# Fitting an antibody Fv to a cystatin helix and its neighbouring strands

This site mixes small alanines and greasy side chains with amides and charged groups. A binder has to cover the nonpolar surface while offering partners to the polar groups it shields from water. The target is a cystatin domain-containing protein from Percomorphaceae. All structures and outcomes here are computed predictions, and real binding may differ.

Target: MLNLSIRTLGSNPRHHGRPMPGSPYDISKNSAAVQQAVLGAAHSFNSQSNDAFLFKPSAVLRAQRQVVRGIRYIVDFQISRTVCPKRNRTSDLDRCHLQPPGRLAQTFRCHLELWLIPWKPGRETLELQCRSHQQGPVLIQNRF

Starting Fv: VH: EVQLQQSGAELVKPGASVKLSCTASGFTFTIYFIHWVKQRPEKGLEWIGRINPSNGDTKYDPKFQDKATITADTSSNTAYLQLSSLTSEDTAVYYCAGQQLDMLKYWGQGTTLTVSS VL: DIQMTQSPASLSASVGETVTITCRASGNIQDELAWYQQKQGKSPQLLVYNADSLHDGVPSRFSGSGSGTQYSLKINSLQPEDFGSYYCQHDNDDDFTFGGGTKLEIK

Predicted starting complex, target first:
Amino acid sequence: MLNLSIRTLGSNPRHHGRPMPGSPYDISKNSAAVQQAVLGAAHSFNSQSNDAFLFKPSAVLRAQRQVVRGIRYIVDFQISRTVCPKRNRTSDLDRCHLQPPGRLAQTFRCHLELWLIPWKPGRETLELQCRSHQQGPVLIQNRF
Amino acid sequence: EVQLQQSGAELVKPGASVKLSCTASGFTFTIYFIHWVKQRPEKGLEWIGRINPSNGDTKYDPKFQDKATITADTSSNTAYLQLSSLTSEDTAVYYCAGQQLDMLKYWGQGTTLTVSS
Amino acid sequence: DIQMTQSPASLSASVGETVTITCRASGNIQDELAWYQQKQGKSPQLLVYNADSLHDGVPSRFSGSGSGTQYSLKINSLQPEDFGSYYCQHDNDDDFTFGGGTKLEIK
């Protein structure tokens, strides 16, 4: 009987768990891991996009972390068109200002799942699905 | 593969300032937050702070807030640690490390700083 | 701020022995804990992340465990290359904290 503290309200049961899949839990939207994940997703979005301009993350809506045979980050965020032409590729998307309100402004809502799989060394799986009001989901699947 | 190459050993006098460098190669610099870690002789690791190279945003341990300044230059893929008003307590090896998600996956070789009169 | 208390500070052991190093957090860190190995004169290297996941290329004789505020690194059947220093580390919203370290010496 080694689970006596699992059900206490002051302790999350998963803090007494063993190495097995757990439920997702919320993490800071401003954490380095989240900012790095959405920035990587934005680069993947831009590499697949036929748009004339680069997109960048504009808001993180929710971020979660999950232990499931590895580490899974689950992030809902927004990506918005910038004034930087795609051919003017830059490593510093933060210097690219968003398009002003008008017909060139475009925002997608994106769902990102980033998954480190420890039994496949050096391998990450990215699932990225972005949607706007006037378009269906855009699925992007890349490796970093 | 990502590699972090640090600048060479420094011998400086008390009261001076020094700027250490950490150059990344083999991968996109902007997706790795760069951390700096201090290790005094026969002591453990102390976190100094980190920078997001894509926008220059920094965070520091309070003990280093008035001692250290971290910057990055994305055109050269280089992060810098500047230490001011050096004392003998600053004699240490300084490491840079690249953060992937929530872990320090990549480490530089370390730079030895000796502060001696 | 979360503080990490690591024990023991030093440990002597023989090749072939099994050792356990512990790390206690001053508050619940939700398995956001890594272990690093540092051999004499070398840079630290990532060993374990997320409390119990082995980094690429780390031998299976290493294992991490724990939850909440208490975590452990276990090294089974010590090899000569395992001697050095070990550090736990927590990432608290980009505020990194290292444990004090454990120097593992050959007996």

H: and L: mark the binder's heavy and light chains, and unprefixed residues belong to the target. Numbering is sequential along each chain rather than following an antibody scheme.

Initially, H:Ile31, H:Gln99 and H:Leu101 make backbone hydrogen bonds to Gln36 on the helix, while H:Asp102 and L:Asn50 engage Arg65 on a strand. Each step mutates the current lead, the best design so far.

## Near target Tyr25, Ser28 and Ala32

Step 1, L:p.Gln30His + L:p.Asp93Tyr, is predicted to be strongly deleterious. In the starting design, L:Gln30 rests against Tyr25 and L:Asp93 hydrogen-bonds to Ser28. The variant cannot be placed reliably on the target. Rings may fit these loop contacts poorly, but neither mutation can be singled out.

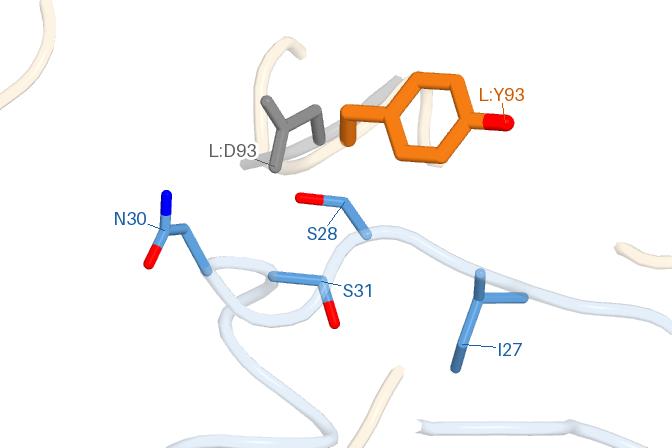
L:p.Asp93Tyr near Ser28, Asn30 and Ser31, with the old side chain gray, the new one orange and target residues blue. In every panel, a dashed line is a polar contact in that particular model; the description keeps to bonds found in a majority of the models.

Step 2, H:p.Gln100Tyr + L:p.Glu32Tyr, is predicted to be neutral. Where H:Gln100 only grazes Gln36, H:Tyr100 meets Glu124 and hydrogen-bonds to it. L:Tyr32 keeps the Arg65 contact and adds Tyr25, which L:Gln30 loses. The added contacts bring no net gain, so the starting design remains the current lead.

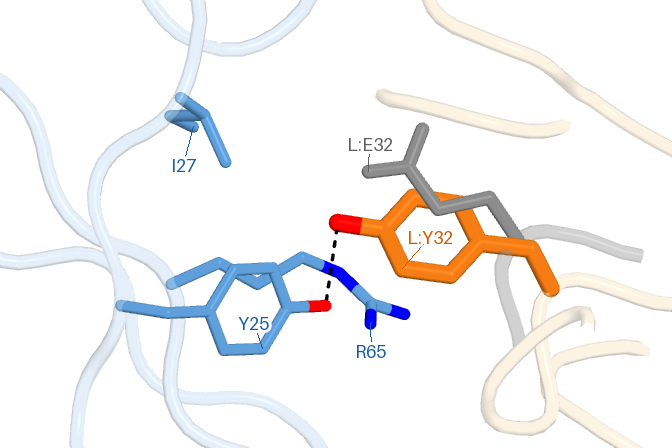
L:p.Glu32Tyr beside Tyr25, Ile27 and Arg65.

For step 3, H:p.Phe33Lys + L:p.Asn28Gly, the prediction is strongly deleterious. H:Phe33 normally covers Ala32, whereas L:Asn28 has no lasting target contact. No dependable binding pose emerges. A charged lysine is plausibly a poor cover for alanine, though glycine could also loosen CDR-L1.

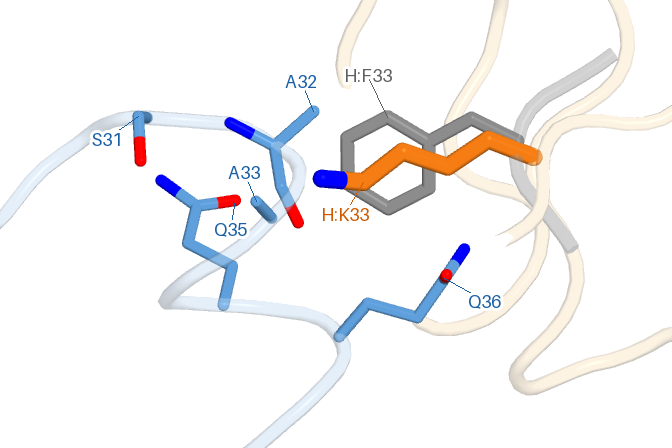
H:p.Phe33Lys overlaid on the earlier pose, near Ala32, Gln35 and Gln36.

## Target Arg65, Ile71 and the facing helix

Step 4, H:p.Asp102Glu + L:p.Ser53Ile, is predicted to be beneficial. Longer by one methylene, H:Glu102 keeps the Arg65 salt bridge and also reaches Tyr73, packing against it and forming a hydrogen bond. L:Ile53 meets nonpolar Leu116 and Pro118, where serine has no steady partner. As the binder shifts, H:Thr28 reaches Asp92, L:Gln30 gains a backbone hydrogen bond to Arg65, and L:Tyr49 leaves Ile71. Either mutation may supply the gain, and both enter the current lead.

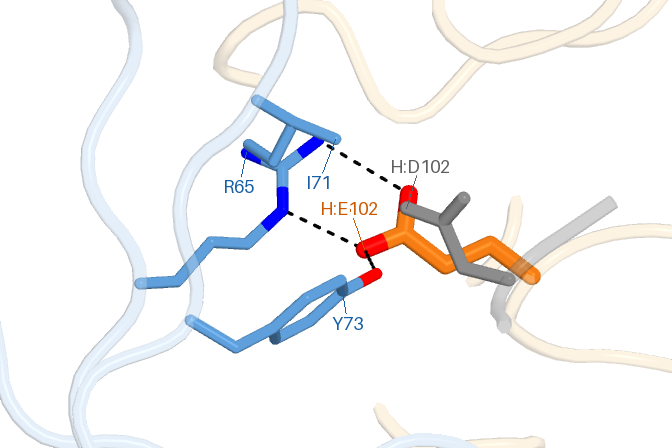
H:p.Asp102Glu with Arg65, Ile71 and Tyr73.

Step 5 brings H:p.Phe33His + L:p.Asn50Ile and is predicted to be highly deleterious. Histidine puts a smaller, more polar ring at the position facing Ala32, and isoleucine cannot reproduce the side-chain hydrogen bond from L:Asn50 to Arg65. Either could matter, but the modelled complex is too uncertain to tell.

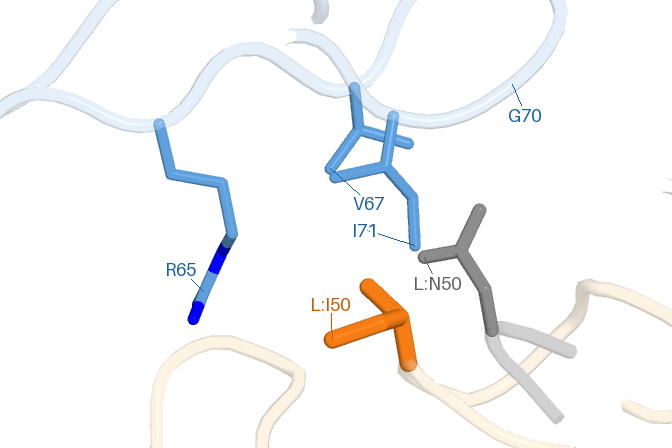
L:p.Asn50Ile among Arg65, Val67, Gly70 and Ile71.

In step 6, H:p.Ile31Arg + L:p.Asp93Asn is predicted to be deleterious. H:Arg31 preserves the backbone bond to Gln36 and the Leu39 contact, L:Asn93 settles against Ser28, and H:Phe33 adds Ser31. These contacts do not explain the decline.

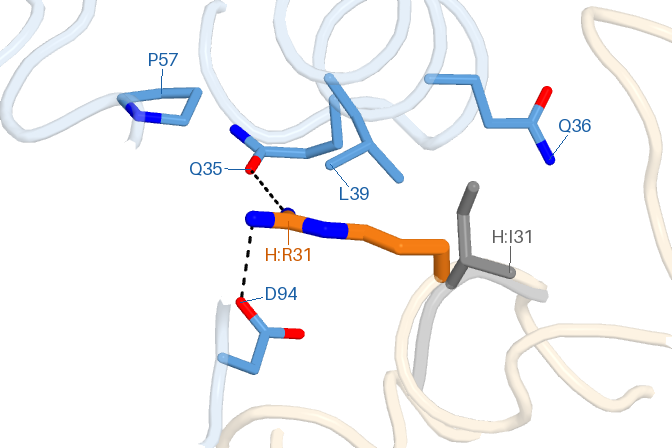
H:p.Ile31Arg near Gln35, Gln36, Leu39 and Asp94.

Step 7, L:p.Glu32Asn + L:p.Asn50Phe, has a strongly deleterious predicted effect. In the current lead, L:Glu32 hydrogen-bonds to Tyr25 and forms a salt bridge with Arg65, which L:Asn32 merely brushes. L:Phe50 lies against Arg65 and Ile71 but lacks the asparagine's hydrogen bond. L:Gln30 also loses its bond to Arg65, and heavy-chain contacts with Asp92 and Asp94 lapse. Stripping several polar partners from one arginine is a likely cost.

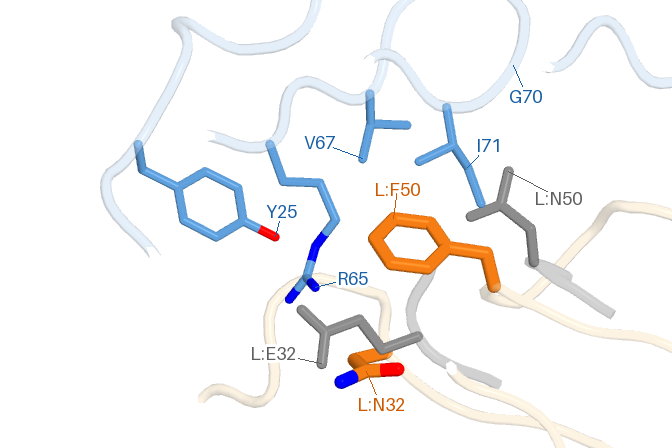
L:p.Glu32Asn + L:p.Asn50Phe around Tyr25, Arg65 and Ile71.

## The binder's CDR-H1 and light-chain loops

Step 8, H:p.Tyr32Leu + L:p.Asp94Thr, is predicted to be beneficial, and both mutations are carried forward. H:Leu32, like the tyrosine, hardly reaches Gln36, while L:Thr94 gives up the aspartate's contacts with Ser31 and Ala32. The binder moves, bringing H:Phe33 onto Ser31 and Gln35 and letting L:Asp93 hydrogen-bond to Ser28. The L:Glu32 salt bridge and the H:Thr28 contact with Asp92 disappear. Any benefit seems indirect, perhaps through how the Fv sits.

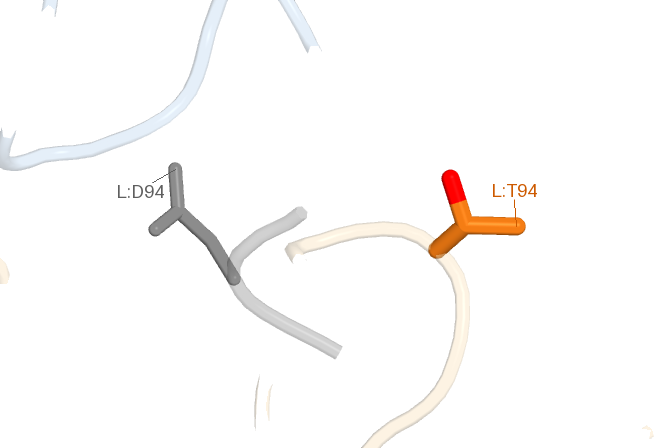
L:p.Asp94Thr with the old binder laid onto the new pose and no target residue close enough to draw.

Step 9 combines H:p.Thr28Ile + H:p.Leu32Tyr + L:p.Glu32Tyr and is predicted to be strongly deleterious. Neither heavy-chain position changes its contacts. L:Tyr32 stays against Arg65 but loses the hydrogen bond to Tyr25. In a shifted pose, L:Asp31 leaves Val67 and joins L:Asp52 in salt bridges with Arg18. Undoing part of step 8 may contribute, although the contacts identify no clear cause.

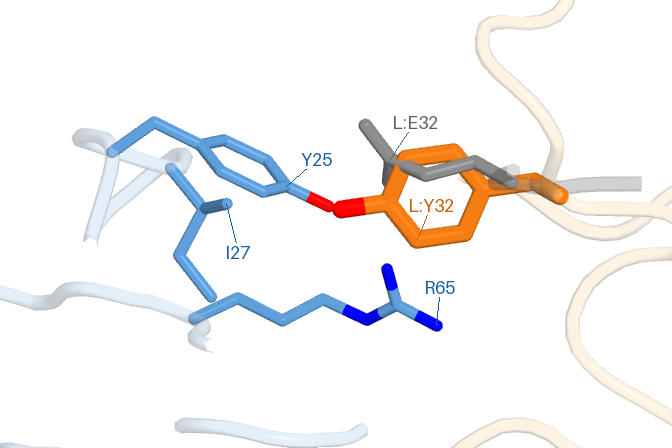
L:p.Glu32Tyr with Tyr25, Ile27 and Arg65.

At step 10, H:p.Phe33Trp + L:p.Gln30Asp is predicted to be markedly deleterious. H:Trp33 retains Ser31, Ala32 and Gln35 but loses Asn30. L:Asp30 stays on Tyr25 without the backbone bond to Arg65, and L:Asp31 leaves Val67 as the pose changes. The bulkier ring or the added charge may push the Fv out of position.

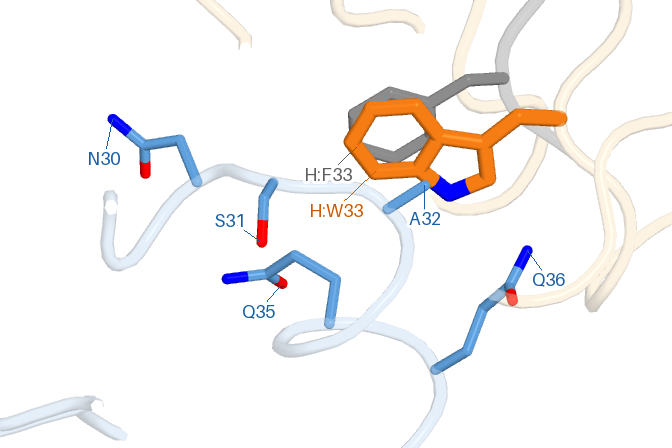
H:p.Phe33Trp beside Asn30, Ser31, Ala32 and Gln35.

## The target's Ile71 and Pro118 patch

For step 11, H:p.Phe29Ile + L:p.Ile53Tyr, the predicted effect is neutral, and the current lead stands. Neither H:Phe29 nor its replacement engages the target steadily. L:Tyr53 covers Ile71 and Pro118 as the isoleucine now does, suggesting that this patch has room for a ring. L:Tyr49 gains Pro118, while L:Asp31 loses Val67.

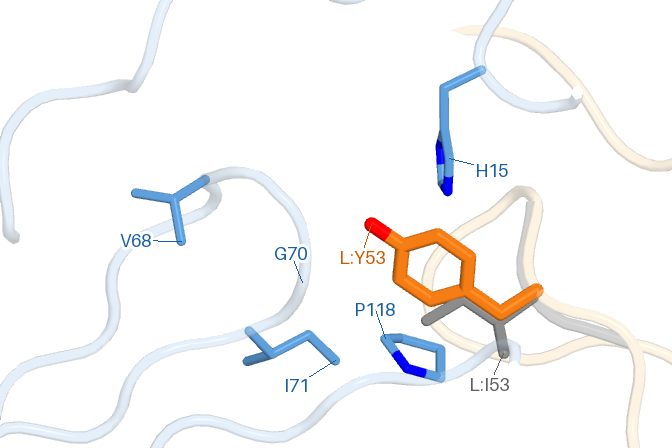
L:p.Ile53Tyr near Gly70, Ile71 and Pro118.

Step 12, L:p.Glu32Asp + L:p.Tyr49Arg, is predicted to be deleterious. The shorter L:Asp32 still touches Arg65 but no longer bonds to Tyr25. L:Arg49 gives up the tyrosine's packing on Ile71 and only skims Pro118, perhaps because its charge suits this nonpolar patch poorly. The binder also shifts, and L:Asn50 loses its hydrogen bond to Arg65.

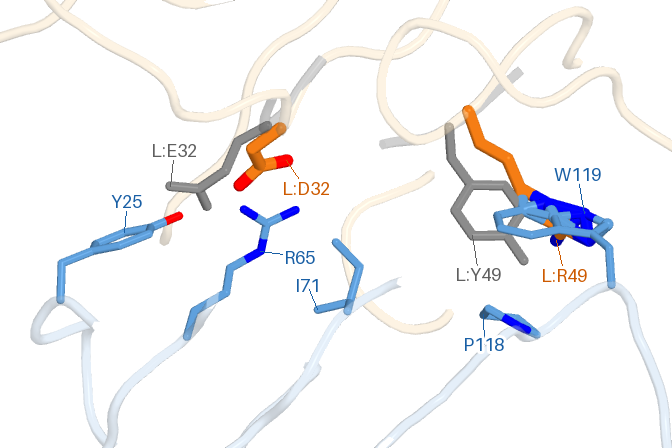
L:p.Glu32Asp + L:p.Tyr49Arg with Tyr25, Arg65, Ile71 and Pro118.

## The binder's CDR-H3 and the target helix

In step 13, H:p.Leu101Ile + L:p.Asp93Glu is predicted to be strongly deleterious. H:Ile101 keeps Ala33 and the backbone bond to Gln36, adding Tyr73 and Leu116. L:Glu93 spreads onto Asn30 but loses the hydrogen bond to Ser28, and L:Asp31 parts from Val67. Both mutations preserve chemical class, so branching or length may matter more here than touching additional residues.

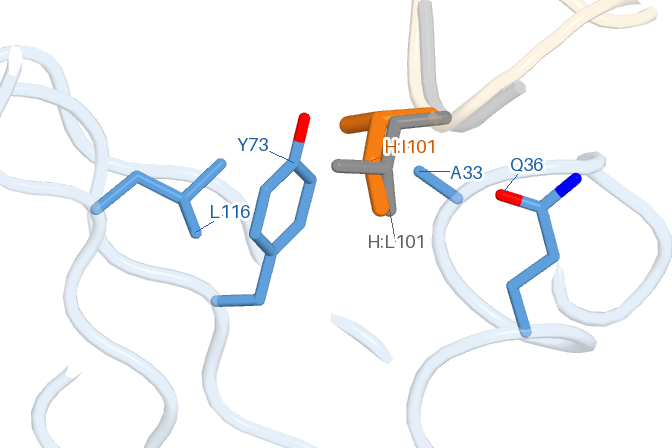
H:p.Leu101Ile among Ala33, Gln36, Tyr73 and Leu116.

Step 14, H:p.Gln99Tyr + L:p.Gln30Gly + L:p.Ile53Leu, gives a highly deleterious prediction. H:Tyr99 keeps the glutamine's contacts, L:Gly30 loses both Tyr25 and Arg65, and L:Leu53 exchanges Pro118 for Gly70. The shifted heavy chain gains Gln36, Gly40 and His43 contacts but loses Ser31, while L:Asp31 leaves Val67 and L:Glu32 loses its bond to Tyr25. The light-chain losses may outweigh the gains on the helix.

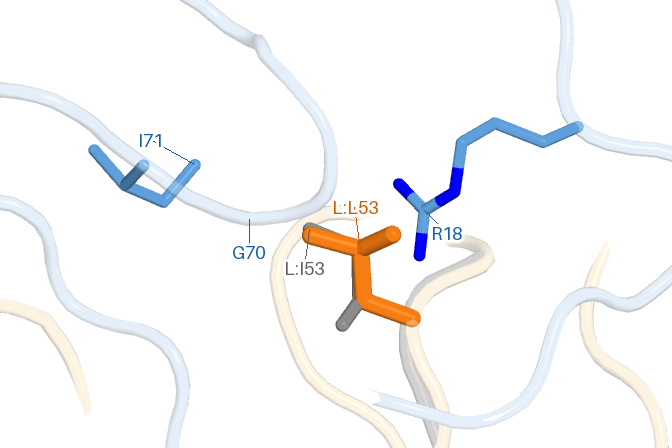
L:p.Ile53Leu near Arg18, Gly70 and Ile71, with the old binder laid onto the new pose.

Step 15 introduces H:p.Glu102Thr + L:p.Asp93Val, predicted to be severely deleterious. Short, uncharged threonine cannot replace the Arg65 salt bridge and probably falls short of Tyr73. Valine has no side-chain group to hydrogen-bond with Ser28. No trustworthy pose results, so these explanations rest on the old contacts.

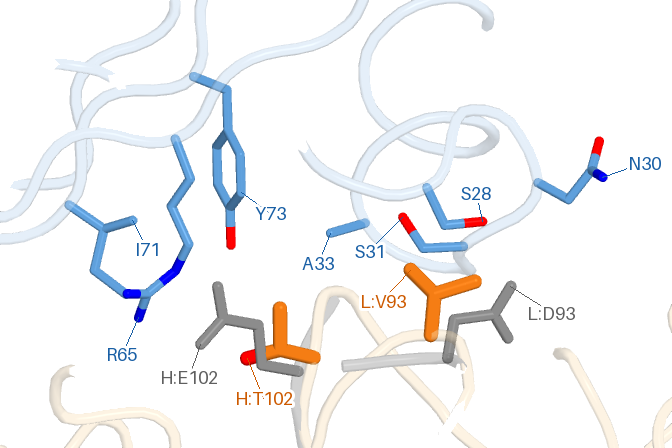
H:p.Glu102Thr + L:p.Asp93Val overlaid on the earlier pose, near Ser28, Ser31, Arg65 and Tyr73.

Step 16, H:p.Thr28Ile + H:p.Gln100Trp + L:p.Glu32Tyr, is predicted to be beneficial and becomes the current lead. Replacing a barely engaged glutamine, H:Trp100 lies against Gln36, Leu114 and Glu124 and hydrogen-bonds to Glu124. An indole suits such mixed surroundings, offering a broad nonpolar face and an NH donor. H:Ile28 reaches His43, while L:Tyr32 keeps Arg65 without bonding to Tyr25.

In the shifted pose, H:Thr30 gains Ser91 and Asp92, and H:Ile31 gains His43. H:Phe33 leaves Ser31, H:Gln99 leaves Ala32 and L:Gln30 leaves Tyr25. Step 9 shares two of these mutations, which makes tryptophan a plausible contributor, but it also restores H:Tyr32, so no single cause is isolated.

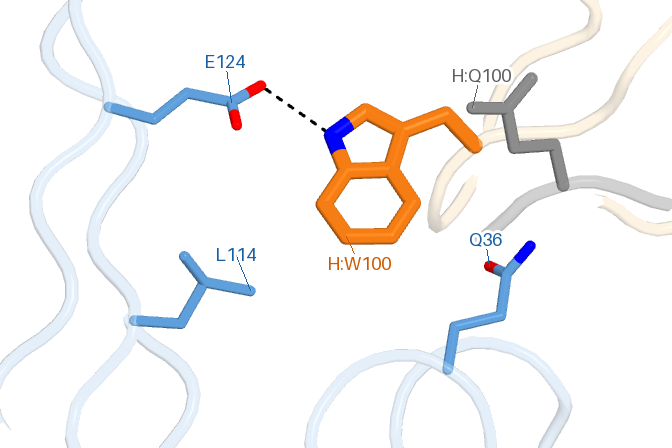
H:p.Gln100Trp with Gln36, Leu114 and Glu124.

Step 17, H:p.Ile31Glu + L:p.Asn50Gln + L:p.Asp93Thr, is predicted to be strongly deleterious. H:Ile31 now lies along Gln36, Leu39, Gly40 and His43, where a carboxylate could be costly to bury. The other mutations may disturb the hydrogen bonds from L:Asn50 to Arg65 and from L:Asp93 to the Ala32 backbone. The variant has no reliable pose in which to check this.

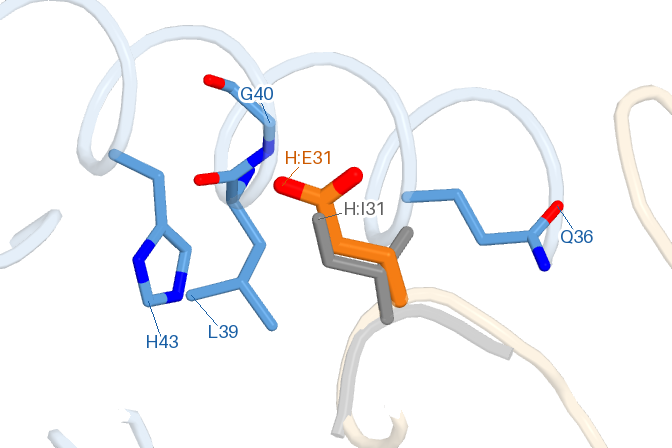
H:p.Ile31Glu overlaid on the earlier pose, beside Gln36, Leu39, Gly40 and His43.

## The whole interface

The best design comes from step 16 and carries the mutations of steps 4, 8 and 16. Together they are predicted to be strongly beneficial relative to the start, and the interface is modelled with confidence.

Final Fv: VH: EVQLQQSGAELVKPGASVKLSCTASGFIFTILFIHWVKQRPEKGLEWIGRINPSNGDTKYDPKFQDKATITADTSSNTAYLQLSSLTSEDTAVYYCAGQWLEMLKYWGQGTTLTVSS VL: DIQMTQSPASLSASVGETVTITCRASGNIQDYLAWYQQKQGKSPQLLVYNADILHDGVPSRFSGSGSGTQYSLKINSLQPEDFGSYYCQHDNDTDFTFGGGTKLEIK

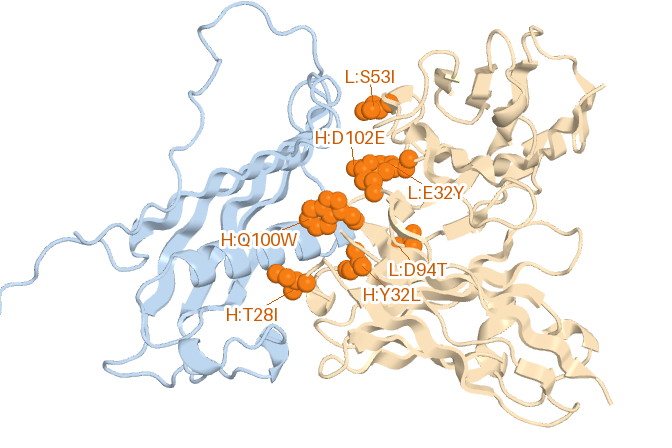
The final complex, with the target pale blue, the binder pale orange and side chains that differ from the start as orange spheres.

Along the helix, the predictions favor nonpolar cover from H:Ile28, H:Ile31 and H:Phe33, with backbone hydrogen bonds to Gln36 from H:Ile31, H:Gln99 and H:Leu101. Between helix and strands, they favor large hydrophobic side chains, H:Trp100 and H:Leu101, with the tryptophan and H:Lys105 also partnering Glu124.

Around Arg65, the favored arrangement is a long acid, H:Glu102, that also reaches Tyr73, alongside the short amide of L:Asn50. L:Glu32 can give way to tyrosine in some combinations. Ile71 and Pro118 suit aromatic or aliphatic cover from L:Tyr49 and L:Ile53, and the start of the helix suits the short acid L:Asp93.

The predictions argue against putting charges in place of H:Ile31, H:Phe33 or L:Tyr49, or removing several of Arg65's polar partners at once. Every variant replacing H:Phe33, L:Gln30, L:Asn50 or L:Asp93 fares worse, even with similar side chains. Because each carries other mutations too, these are grounds for caution rather than proof about any one residue.